Designing a minibinder against dihydrofolate reductase

The surface this binder covers on dihydrofolate reductase is a cleft lined with aromatic and aliphatic side chains, with a rim of loops and short helices carrying several lysines and arginines. The binder is a mostly helical protein of 76 residues. Every structure and binding outcome here is a computational prediction, not a measurement.

Target sequence: MKKSLPLSLIAALAQNRVIGVDNSMPWHLPGDFKFFKATTLGKPIIMGRKTWDSLGRPLPGRLNIVVSRQTGLVLEGAEVYPSLEAAVARAEEWALEQGASELMLIGGAQLYSQGLEQADRLYLTRVALSPEGDAWFPEFDEQQWKRVSEVPNPPEGDKPAYSFEVWERR

Starting binder: MLQEKIIKALKEYEKEFYANVDGEPSEDELYEFLNDMFREVLKEFSKEAVKKALKDNPEKFDEDYEEFFFYKFLYQ

Co-folded model of the target and the binder:
């Protein structure tokens, strides 16, 4: 489906692509939260039902869109659509009206896999760890993607090194 | 009540934090505090109980409490 605004994925992932274990991140990086909030604020955010259930209420200052095939589902403070394609179409409509520059897909793992094929931009926090996990960011072909920004952060105390990366589809 | 115990614990940490801050904390100071506070609270209370306490009492805490807790401890 063609869109006029970029679809962007945002994720924090370890070297082994783990993004979570038991519904939490296996690292403590307050700077990554700051990056997540700053990058998504004022934009439409698209998430799966599991991610929404973990929230329990909408993230403020962002249009919250949930992808779920459950018919008749009503989530207070969110808009529900039956497919990623429908969610992206709605996100774009809202973004164009509000002047947002991009559509943000915030997870989880299943939705990242679906969205990667359509994605135009990746905001990745690369954490210098390789923990055990039960959720992963999908592999992507780095020949088809160009890293256009990297901001490294050295290790500090018990916090691992990490880098903020922006990738764009070639 | 479980929620009242959780709220009391969070408010005690908050009180100590602001007693040691001259003026407004920076965002970095706030997010380090939230990380440390929630990590300590989770030694005693489950993630589900803390989530519920924050969700049910939004007027008692800054918006960043709930979003930070989601992002660090519930996201994925």
């Amino acid at each position: 489906m063609k869109k006029s605004l970029p679809l962007s994925l945002i994720a924090a992932l370890a070297q082994n692509r783990v993004i979570g274990v038991d519904n939490s991140m296996p690292w403590h990086l307050p700077g990554d939260f700051k990056f997540f909030k700053a990058t998504t604020l004022g934009k439409p955010i698209i998430m799966g039902r599991k991610t929404w259930d973990s929230l329990g209420r909408p993230l403020p200052g962002r249009l919250n869109i949930v992808v779920s095939r459950q018919t008749g589902l009503v989530l207070e403070g969110a808009e529900v659509y039956p497919s990623l394609e429908a969610a992206v179409a709605r996100a774009e409509e809202w973004a164009l009206e509000q002047g947002a520059s991009e559509l943000m897909l915030i997870g989880g793992a299943q939705l990242y896999s679906q969205g990667l094929e359509q994605a135009d931009r990746l905001y990745l926090t690369r954490v210098a760890l390789s923990p055990e996990g039960d959720a992963w960011f999908p592999e992507f072909d780095e020949q088809q993607w160009k890293r256009v920004s990297e901001v490294p952060n050295p290790p500090e105390g018990d916090k691992p090194a990490y880098s903020f990366e922006v990738w764009e589809r070639r | 009540m479980l929620q009242e115990k959780i709220i009391k614990a969070l408010k005690e940490y908050e009180k100590e934090f602001y007693a040691n801050v001259d003026g407004e904390p920076s965002e970095d100071e706030l997010y380090e505090f939230l990380n440390d506070m929630f990590r300590e609270v989770l030694k005693e209370f489950s993630k589900e109980a803390v989530k519920k306490a924050l969700k049910d009492n939004p007027e008692k805490f800054d918006e960043d409490y709930e979003e930070f807790f989601f992002y660090k401890f519930l996201y994925q």

At the start, the binder's fourth helix and tail lie in the cleft, with Phe68, Phe70, Tyr71 and Tyr75 among target residues such as Met25, Phe33, Phe36 and Leu55. The second helix covers the target's His28, Pro30 and Lys34, while the third reaches the target backbone around Ser54. Each candidate makes one substitution in the baseline, meaning the best design so far.

1. When glutamate 66 to tryptophan is modeled, the complex is essentially unaffected. This fourth-helix position gives up its salt bridge to target Arg57, still lies against that arginine, and now touches target Leu55. The added packing may roughly repay the lost charge pair. The baseline keeps glutamate.

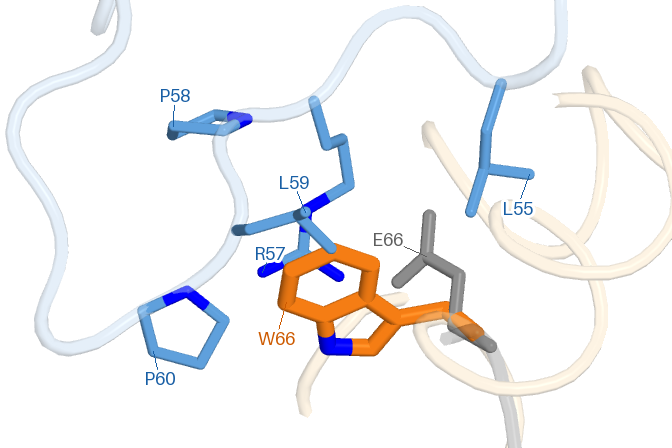
Glutamate 66 to tryptophan, with the old side chain in gray, the new one in orange, and target residues including Leu55 and Arg57 in blue. Throughout, dashed lines are the polar contacts of just the one model drawn; the discussion ignores those that don't recur across predictions.

2. In the leucine 74 to phenylalanine variant, the predicted interaction is preserved. Leu74, at the end of the fourth helix, uses its backbone to hydrogen-bond with target Asn23 and Ser54. Phenylalanine loses those bonds and rests against target Leu55 instead. It looks like an even trade, and leucine stays.

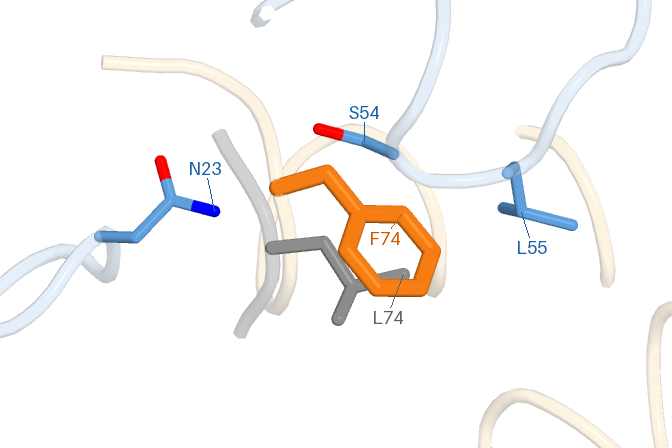
Leucine 74 to phenylalanine, with target Asn23, Ser54 and Leu55.

3. Lysine 55 to valine on the binder sends predicted binding sharply up. The third-helix lysine hydrogen-bonds to the backbone of target Gly56, whereas valine nestles against that glycine and makes a backbone hydrogen bond to target Arg57. A compact side chain probably lets the helix settle against this loop. This candidate becomes the baseline.

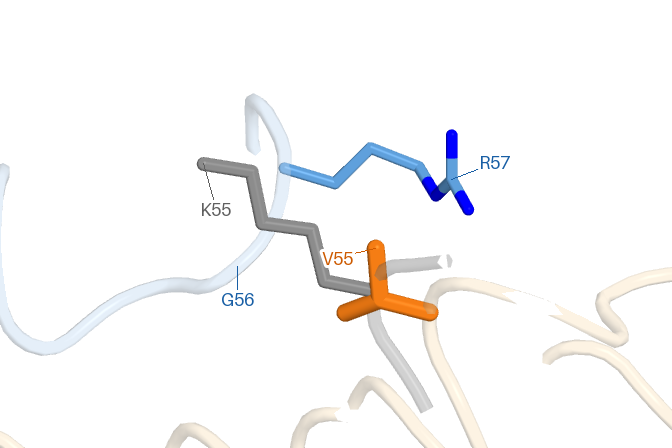
Lysine 55 to valine, beside target Gly56 and Arg57.

4. When glutamate 32 to valine is modeled, the complex is destabilized. Either residue touches target Pro30 from the second helix, but only glutamate pairs with target Lys159. Binder Asp36 picks up that lysine, apparently without making up for the change, and some packing is lost elsewhere. Glutamate stays.

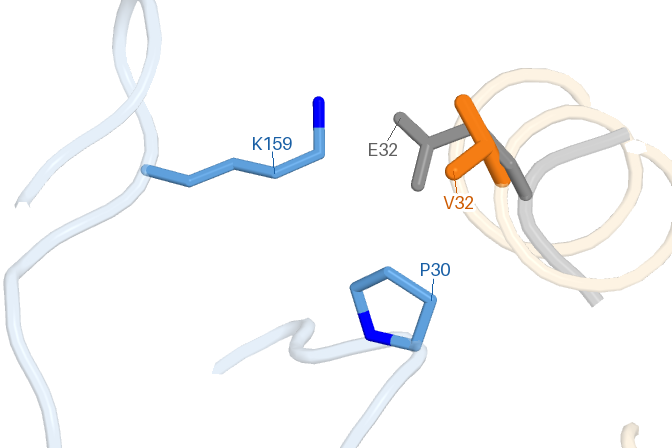
Glutamate 32 to valine, with target Pro30 and Lys159.

5. In the tyrosine 75 to arginine variant, the predicted interaction is greatly weakened. In the current baseline, this tail tyrosine lies against target Asn23, Lys50 and Thr51. Arginine reaches target Phe36 and hydrogen-bonds to Tyr112 and the backbones of Ile10 and Ile106, while binder Val55 loses its backbone bond. Burying a charge may cost more than the new bonds return.

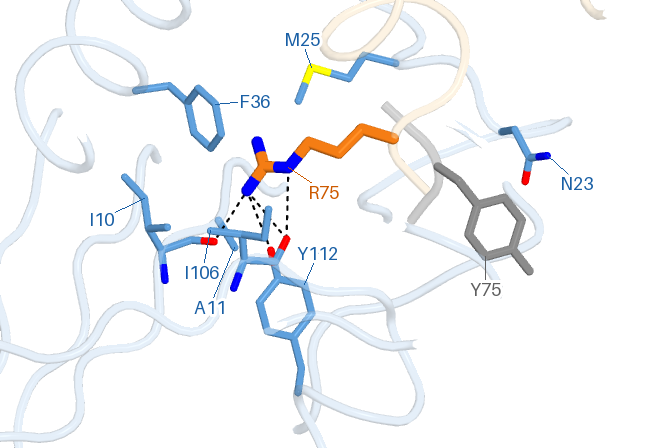
Tyrosine 75 to arginine, among target Ile10, Phe36, Ile106 and Tyr112.

6. Asparagine 35 to leucine brings predicted binding far below the baseline. Both side chains sit against target His28 and Pro30 from the second helix, and nothing shifts elsewhere, so the contacts do not explain the drop.

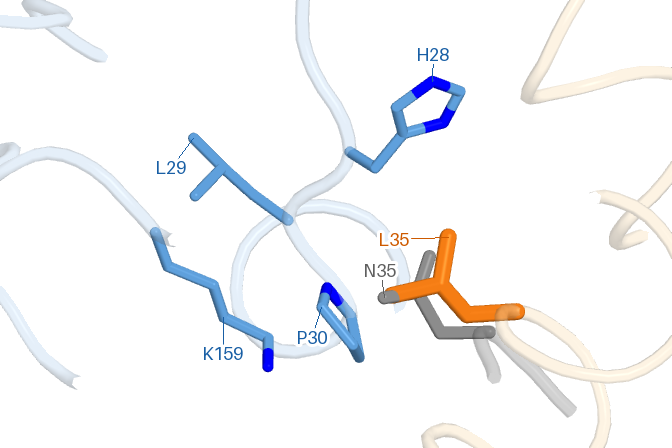
Asparagine 35 to leucine, near target His28 and Pro30.

7. When tyrosine 75 to glutamate is modeled, the complex is strongly destabilized. Tyrosine's contacts around target Thr51 cannot be compared with new ones, because the candidate has no reliable placement. Since both charges fare badly here, the position seems to prefer a neutral aromatic residue.

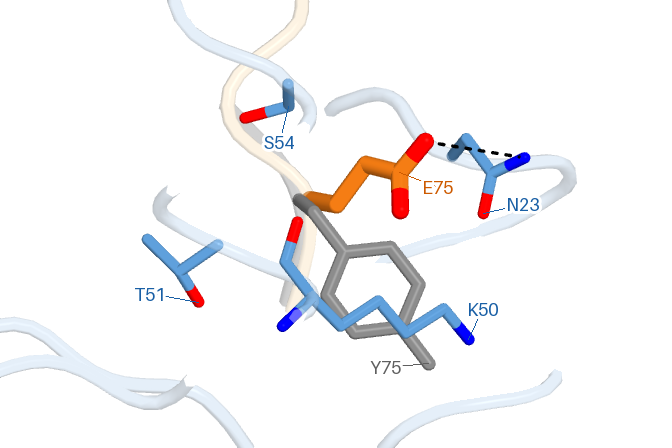
Tyrosine 75 to glutamate, with target Asn23, Lys50, Thr51 and Ser54.

8. In the glutamate 66 to aspartate variant, the computed interaction is weakened. The salt bridge to target Arg57 survives, but binder Tyr31, Val55 and Tyr75 lose their packing against target Pro30, Gly56 and Thr51, respectively. Holding the same charge pair with a shorter side chain may pull the binder out of position.

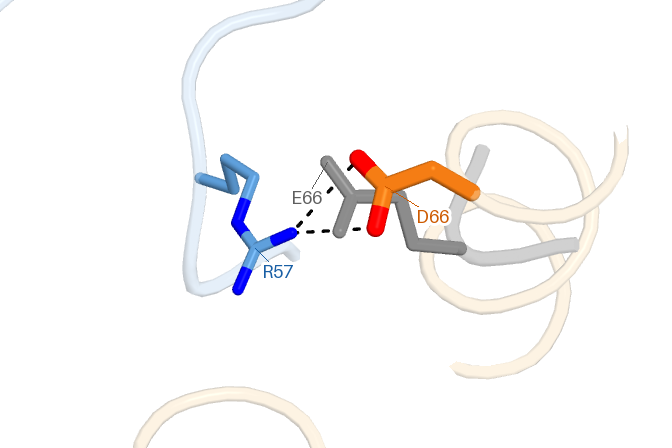
Glutamate 66 to aspartate, beside target Arg57.

9. Proline 58 to tryptophan lowers predicted binding relative to the baseline. The proline, in a binder loop, only grazes target Arg57. Tryptophan leans fully against it, but binder Val55 loses its backbone hydrogen bond to the same arginine. The added bulk seems to displace a more useful contact.

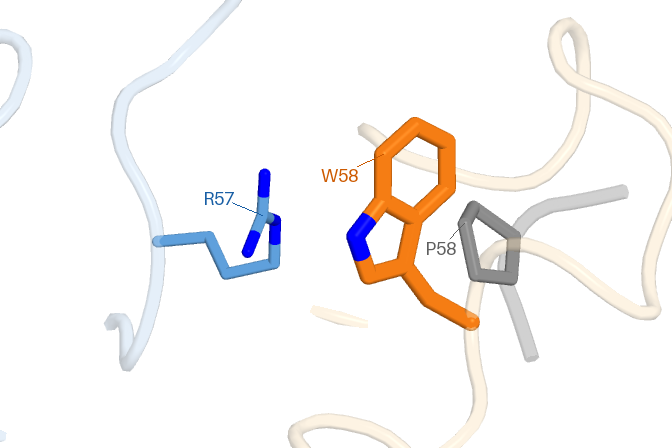
Proline 58 to tryptophan, next to target Arg57.

10. When lysine 51 to serine is modeled, the complex is severely destabilized. From the third helix, the lysine donates hydrogen bonds to the backbone of target Asp53, Ser54 and Leu55. Serine is probably too short to reach those carbonyls, though the candidate's structure is too uncertain to confirm it.

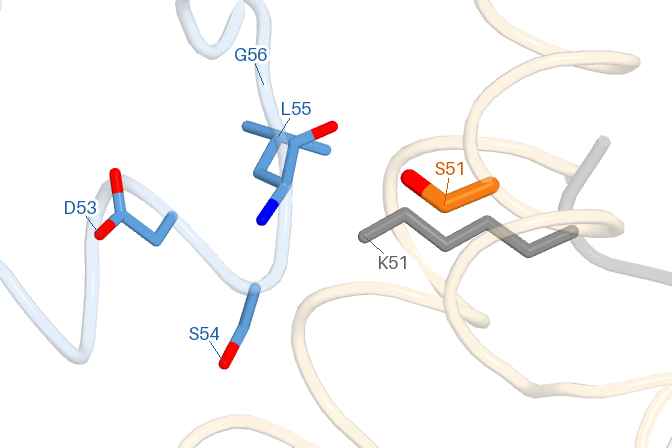
Lysine 51 to serine, with target Asp53 through Gly56.

11. In the glutamine 76 to glutamate variant, the predicted interaction is much weaker. The binder's terminal glutamine touches target Ile19 and hydrogen-bonds with Tyr112 and the Ala109 backbone. Glutamate leaves these partners and lies against target Lys50. As the shapes are nearly identical, the added charge or the lost amide donor is the likely cause.

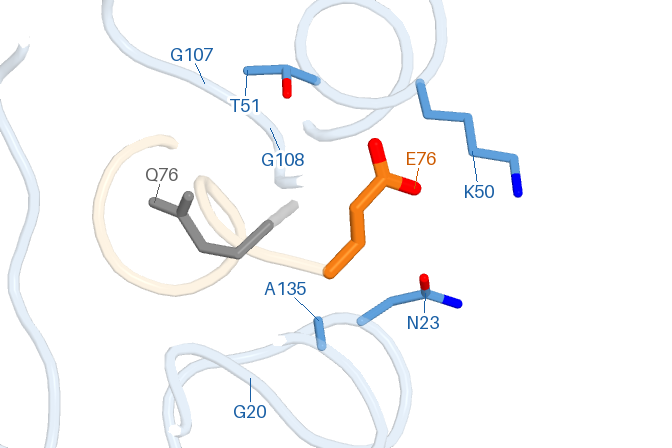
Glutamine 76 to glutamate, near target Asn23, Lys50 and Gly108.

12. Phenylalanine 68 to glycine takes predicted binding steeply down. The ring normally covers target Pro30 and Phe33, and without it the binder cannot be placed with confidence. Glycine removes a hydrophobic surface and tends to loosen helices, either of which could matter in the fourth helix.

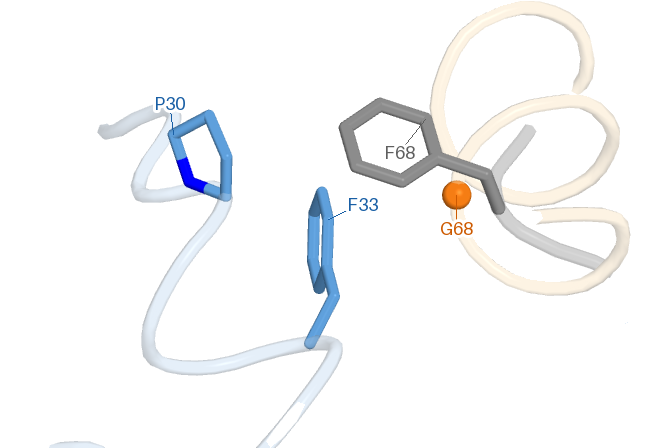
Phenylalanine 68 to glycine, with target Pro30 and Phe33.

13. When glutamate 32 to tryptophan is modeled, the complex is heavily destabilized, and no trustworthy arrangement emerges. Like valine, tryptophan cannot form the salt bridge to target Lys159. Together the two results suggest that this rim position benefits more from a negative charge than from hydrophobic contact with target Pro30.

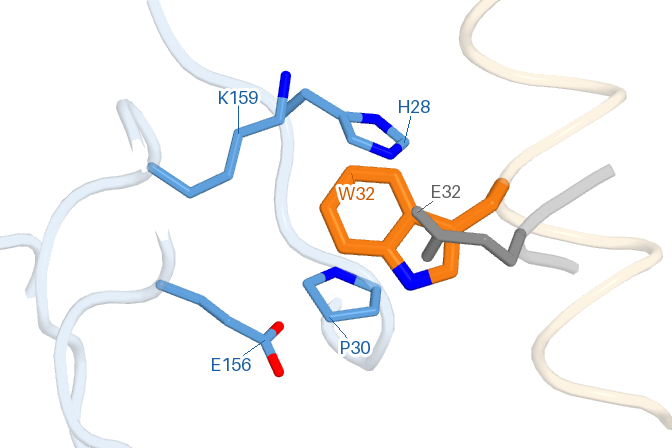
Glutamate 32 to tryptophan, near target Pro30, Glu156 and Lys159.

14. In the glutamate 67 to tyrosine variant, the computed interaction is greatly weakened. This fourth-helix glutamate runs alongside target Phe33, Lys37 and Leu59 and forms a salt bridge with Arg62. Where tyrosine would sit is unclear, but it presumably leaves that arginine without a partner and may crowd the site.

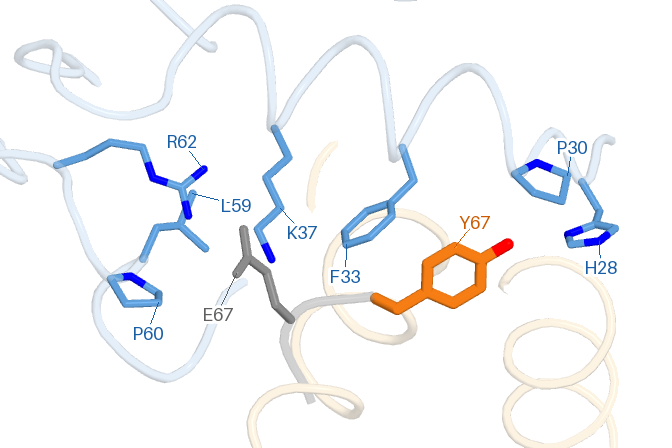
Glutamate 67 to tyrosine, among target Phe33, Lys37, Leu59 and Arg62.

15. Glutamate 27 to arginine leaves predicted binding far below the baseline. This second-helix glutamate makes only glancing contact with target Lys34, and the candidate has no dependable structure, so the contacts say little. Repulsion from the positively charged rim is one possibility.

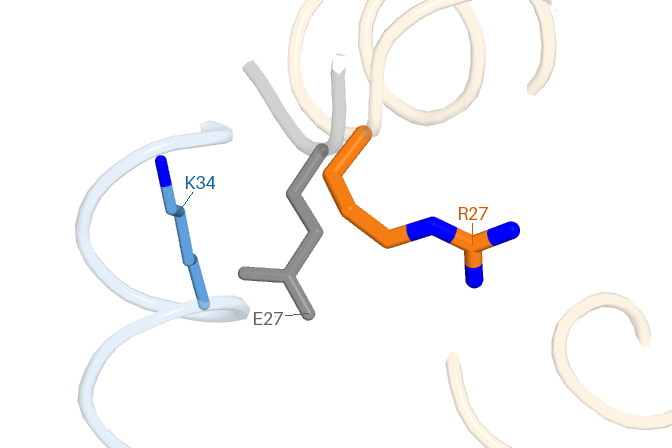
Glutamate 27 to arginine, with target Lys34.

16. When lysine 72 to threonine is modeled, the complex is stabilized. The fourth-helix lysine both touches and hydrogen-bonds to target His28. Threonine keeps the packing and bonds through its backbone, and binder Phe73 now meets the histidine too, although binder Tyr71 loses contact with target Met25. The smaller residue may allow a closer fit around His28. It joins Val55 in the baseline.

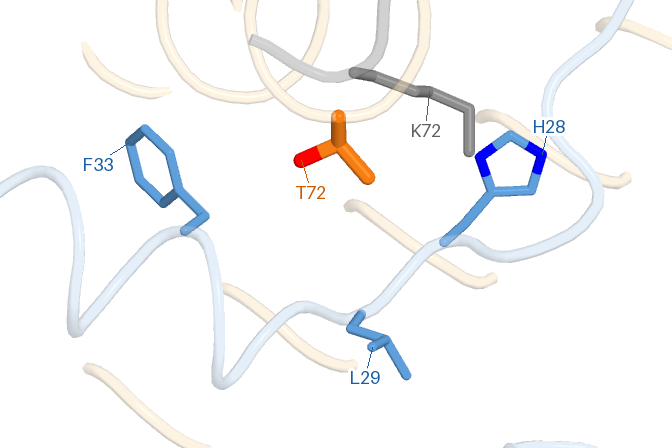
Lysine 72 to threonine, with target His28, Leu29 and Phe33.

17. In the phenylalanine 70 to tryptophan variant, the predicted interaction is strengthened. Phenylalanine touches only target Leu55, while tryptophan spreads across Phe36, Ser54, Leu55 and Leu59 and hydrogen-bonds to Ser54. Binder Tyr75 also gains contact with target Phe36. The larger ring, with its polar NH, appears to suit a hydrophobic pocket edged by serine. This substitution is carried forward.

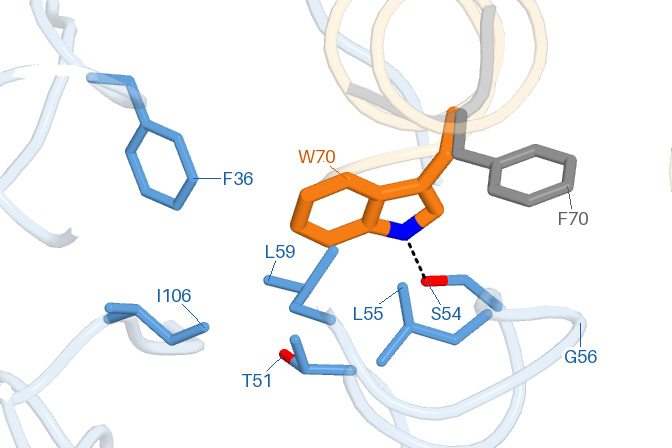
Phenylalanine 70 to tryptophan, among target Phe36, Ser54, Leu55 and Leu59.

18. Aspartate 64 to glutamate drives predicted binding sharply down. The fourth-helix aspartate forms a salt bridge with target Lys37, whereas glutamate finds no lasting partner. Binder Glu27 gains a salt bridge to target Lys34, but binder Lys51 loses its bond to target Leu55. The extra methylene probably puts the charge in the wrong place, and aspartate stays.

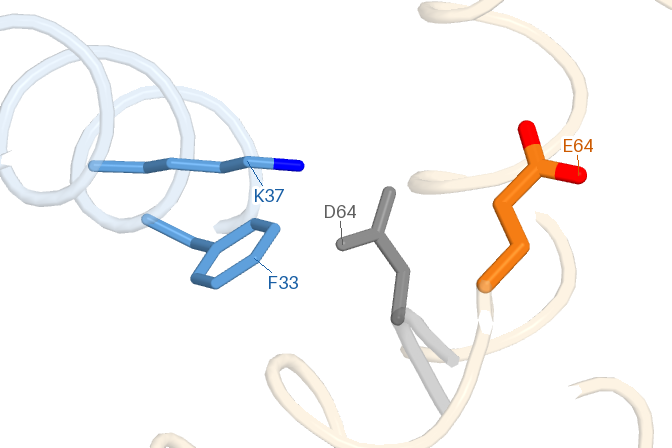
Aspartate 64 to glutamate, near target Phe33 and Lys37.

The best design is candidate 17, which combines lysine 55 to valine, lysine 72 to threonine and phenylalanine 70 to tryptophan. It is predicted to bind far better than the starting design, and its interface is modeled with confidence.

Final binder: MLQEKIIKALKEYEKEFYANVDGEPSEDELYEFLNDMFREVLKEFSKEAVKKALVDNPEKFDEDYEEFFWYTFLYQ

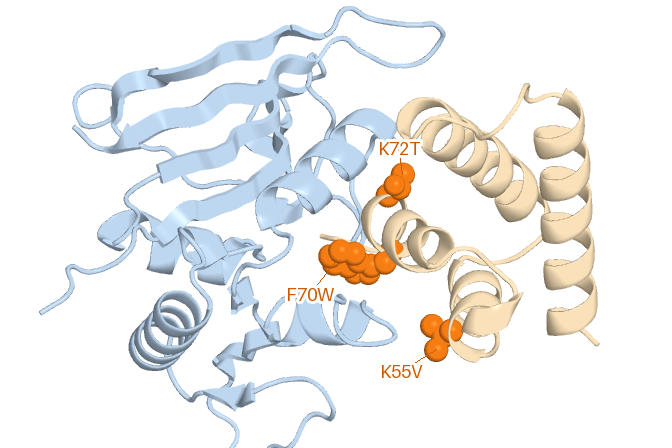
The whole final complex, with the target in pale blue, the binder in pale orange and the substituted side chains as orange spheres.

In the cleft, the predictions favor neutral aromatic side chains: binder Phe68 over target Pro30 and Phe33, Trp70 against target Phe36 and Leu55, and Tyr75 reaching target Tyr112. Binder Tyr71, which hydrogen-bonds to target Asp32, belongs to this cluster, though no candidate tests it. Where the binder passes close to target loops, compact residues are favored, with Val55 at target Gly56 and Thr72 at target His28.

Around the rim, the predictions favor complementary charges with suitable reach. Binder Glu32, Asp64, Glu66 and Glu67 pair with target Lys159, Lys37, Arg57 and Arg62, respectively, although position 66 also tolerates tryptophan. Binder Lys51 holds the target backbone, and Glu27 and Asn35 are worth keeping for less obvious reasons. The models argue against charged side chains at binder positions 75 and 76, added bulk at 58, trimming 51 or 68, and treating aspartate and glutamate as interchangeable.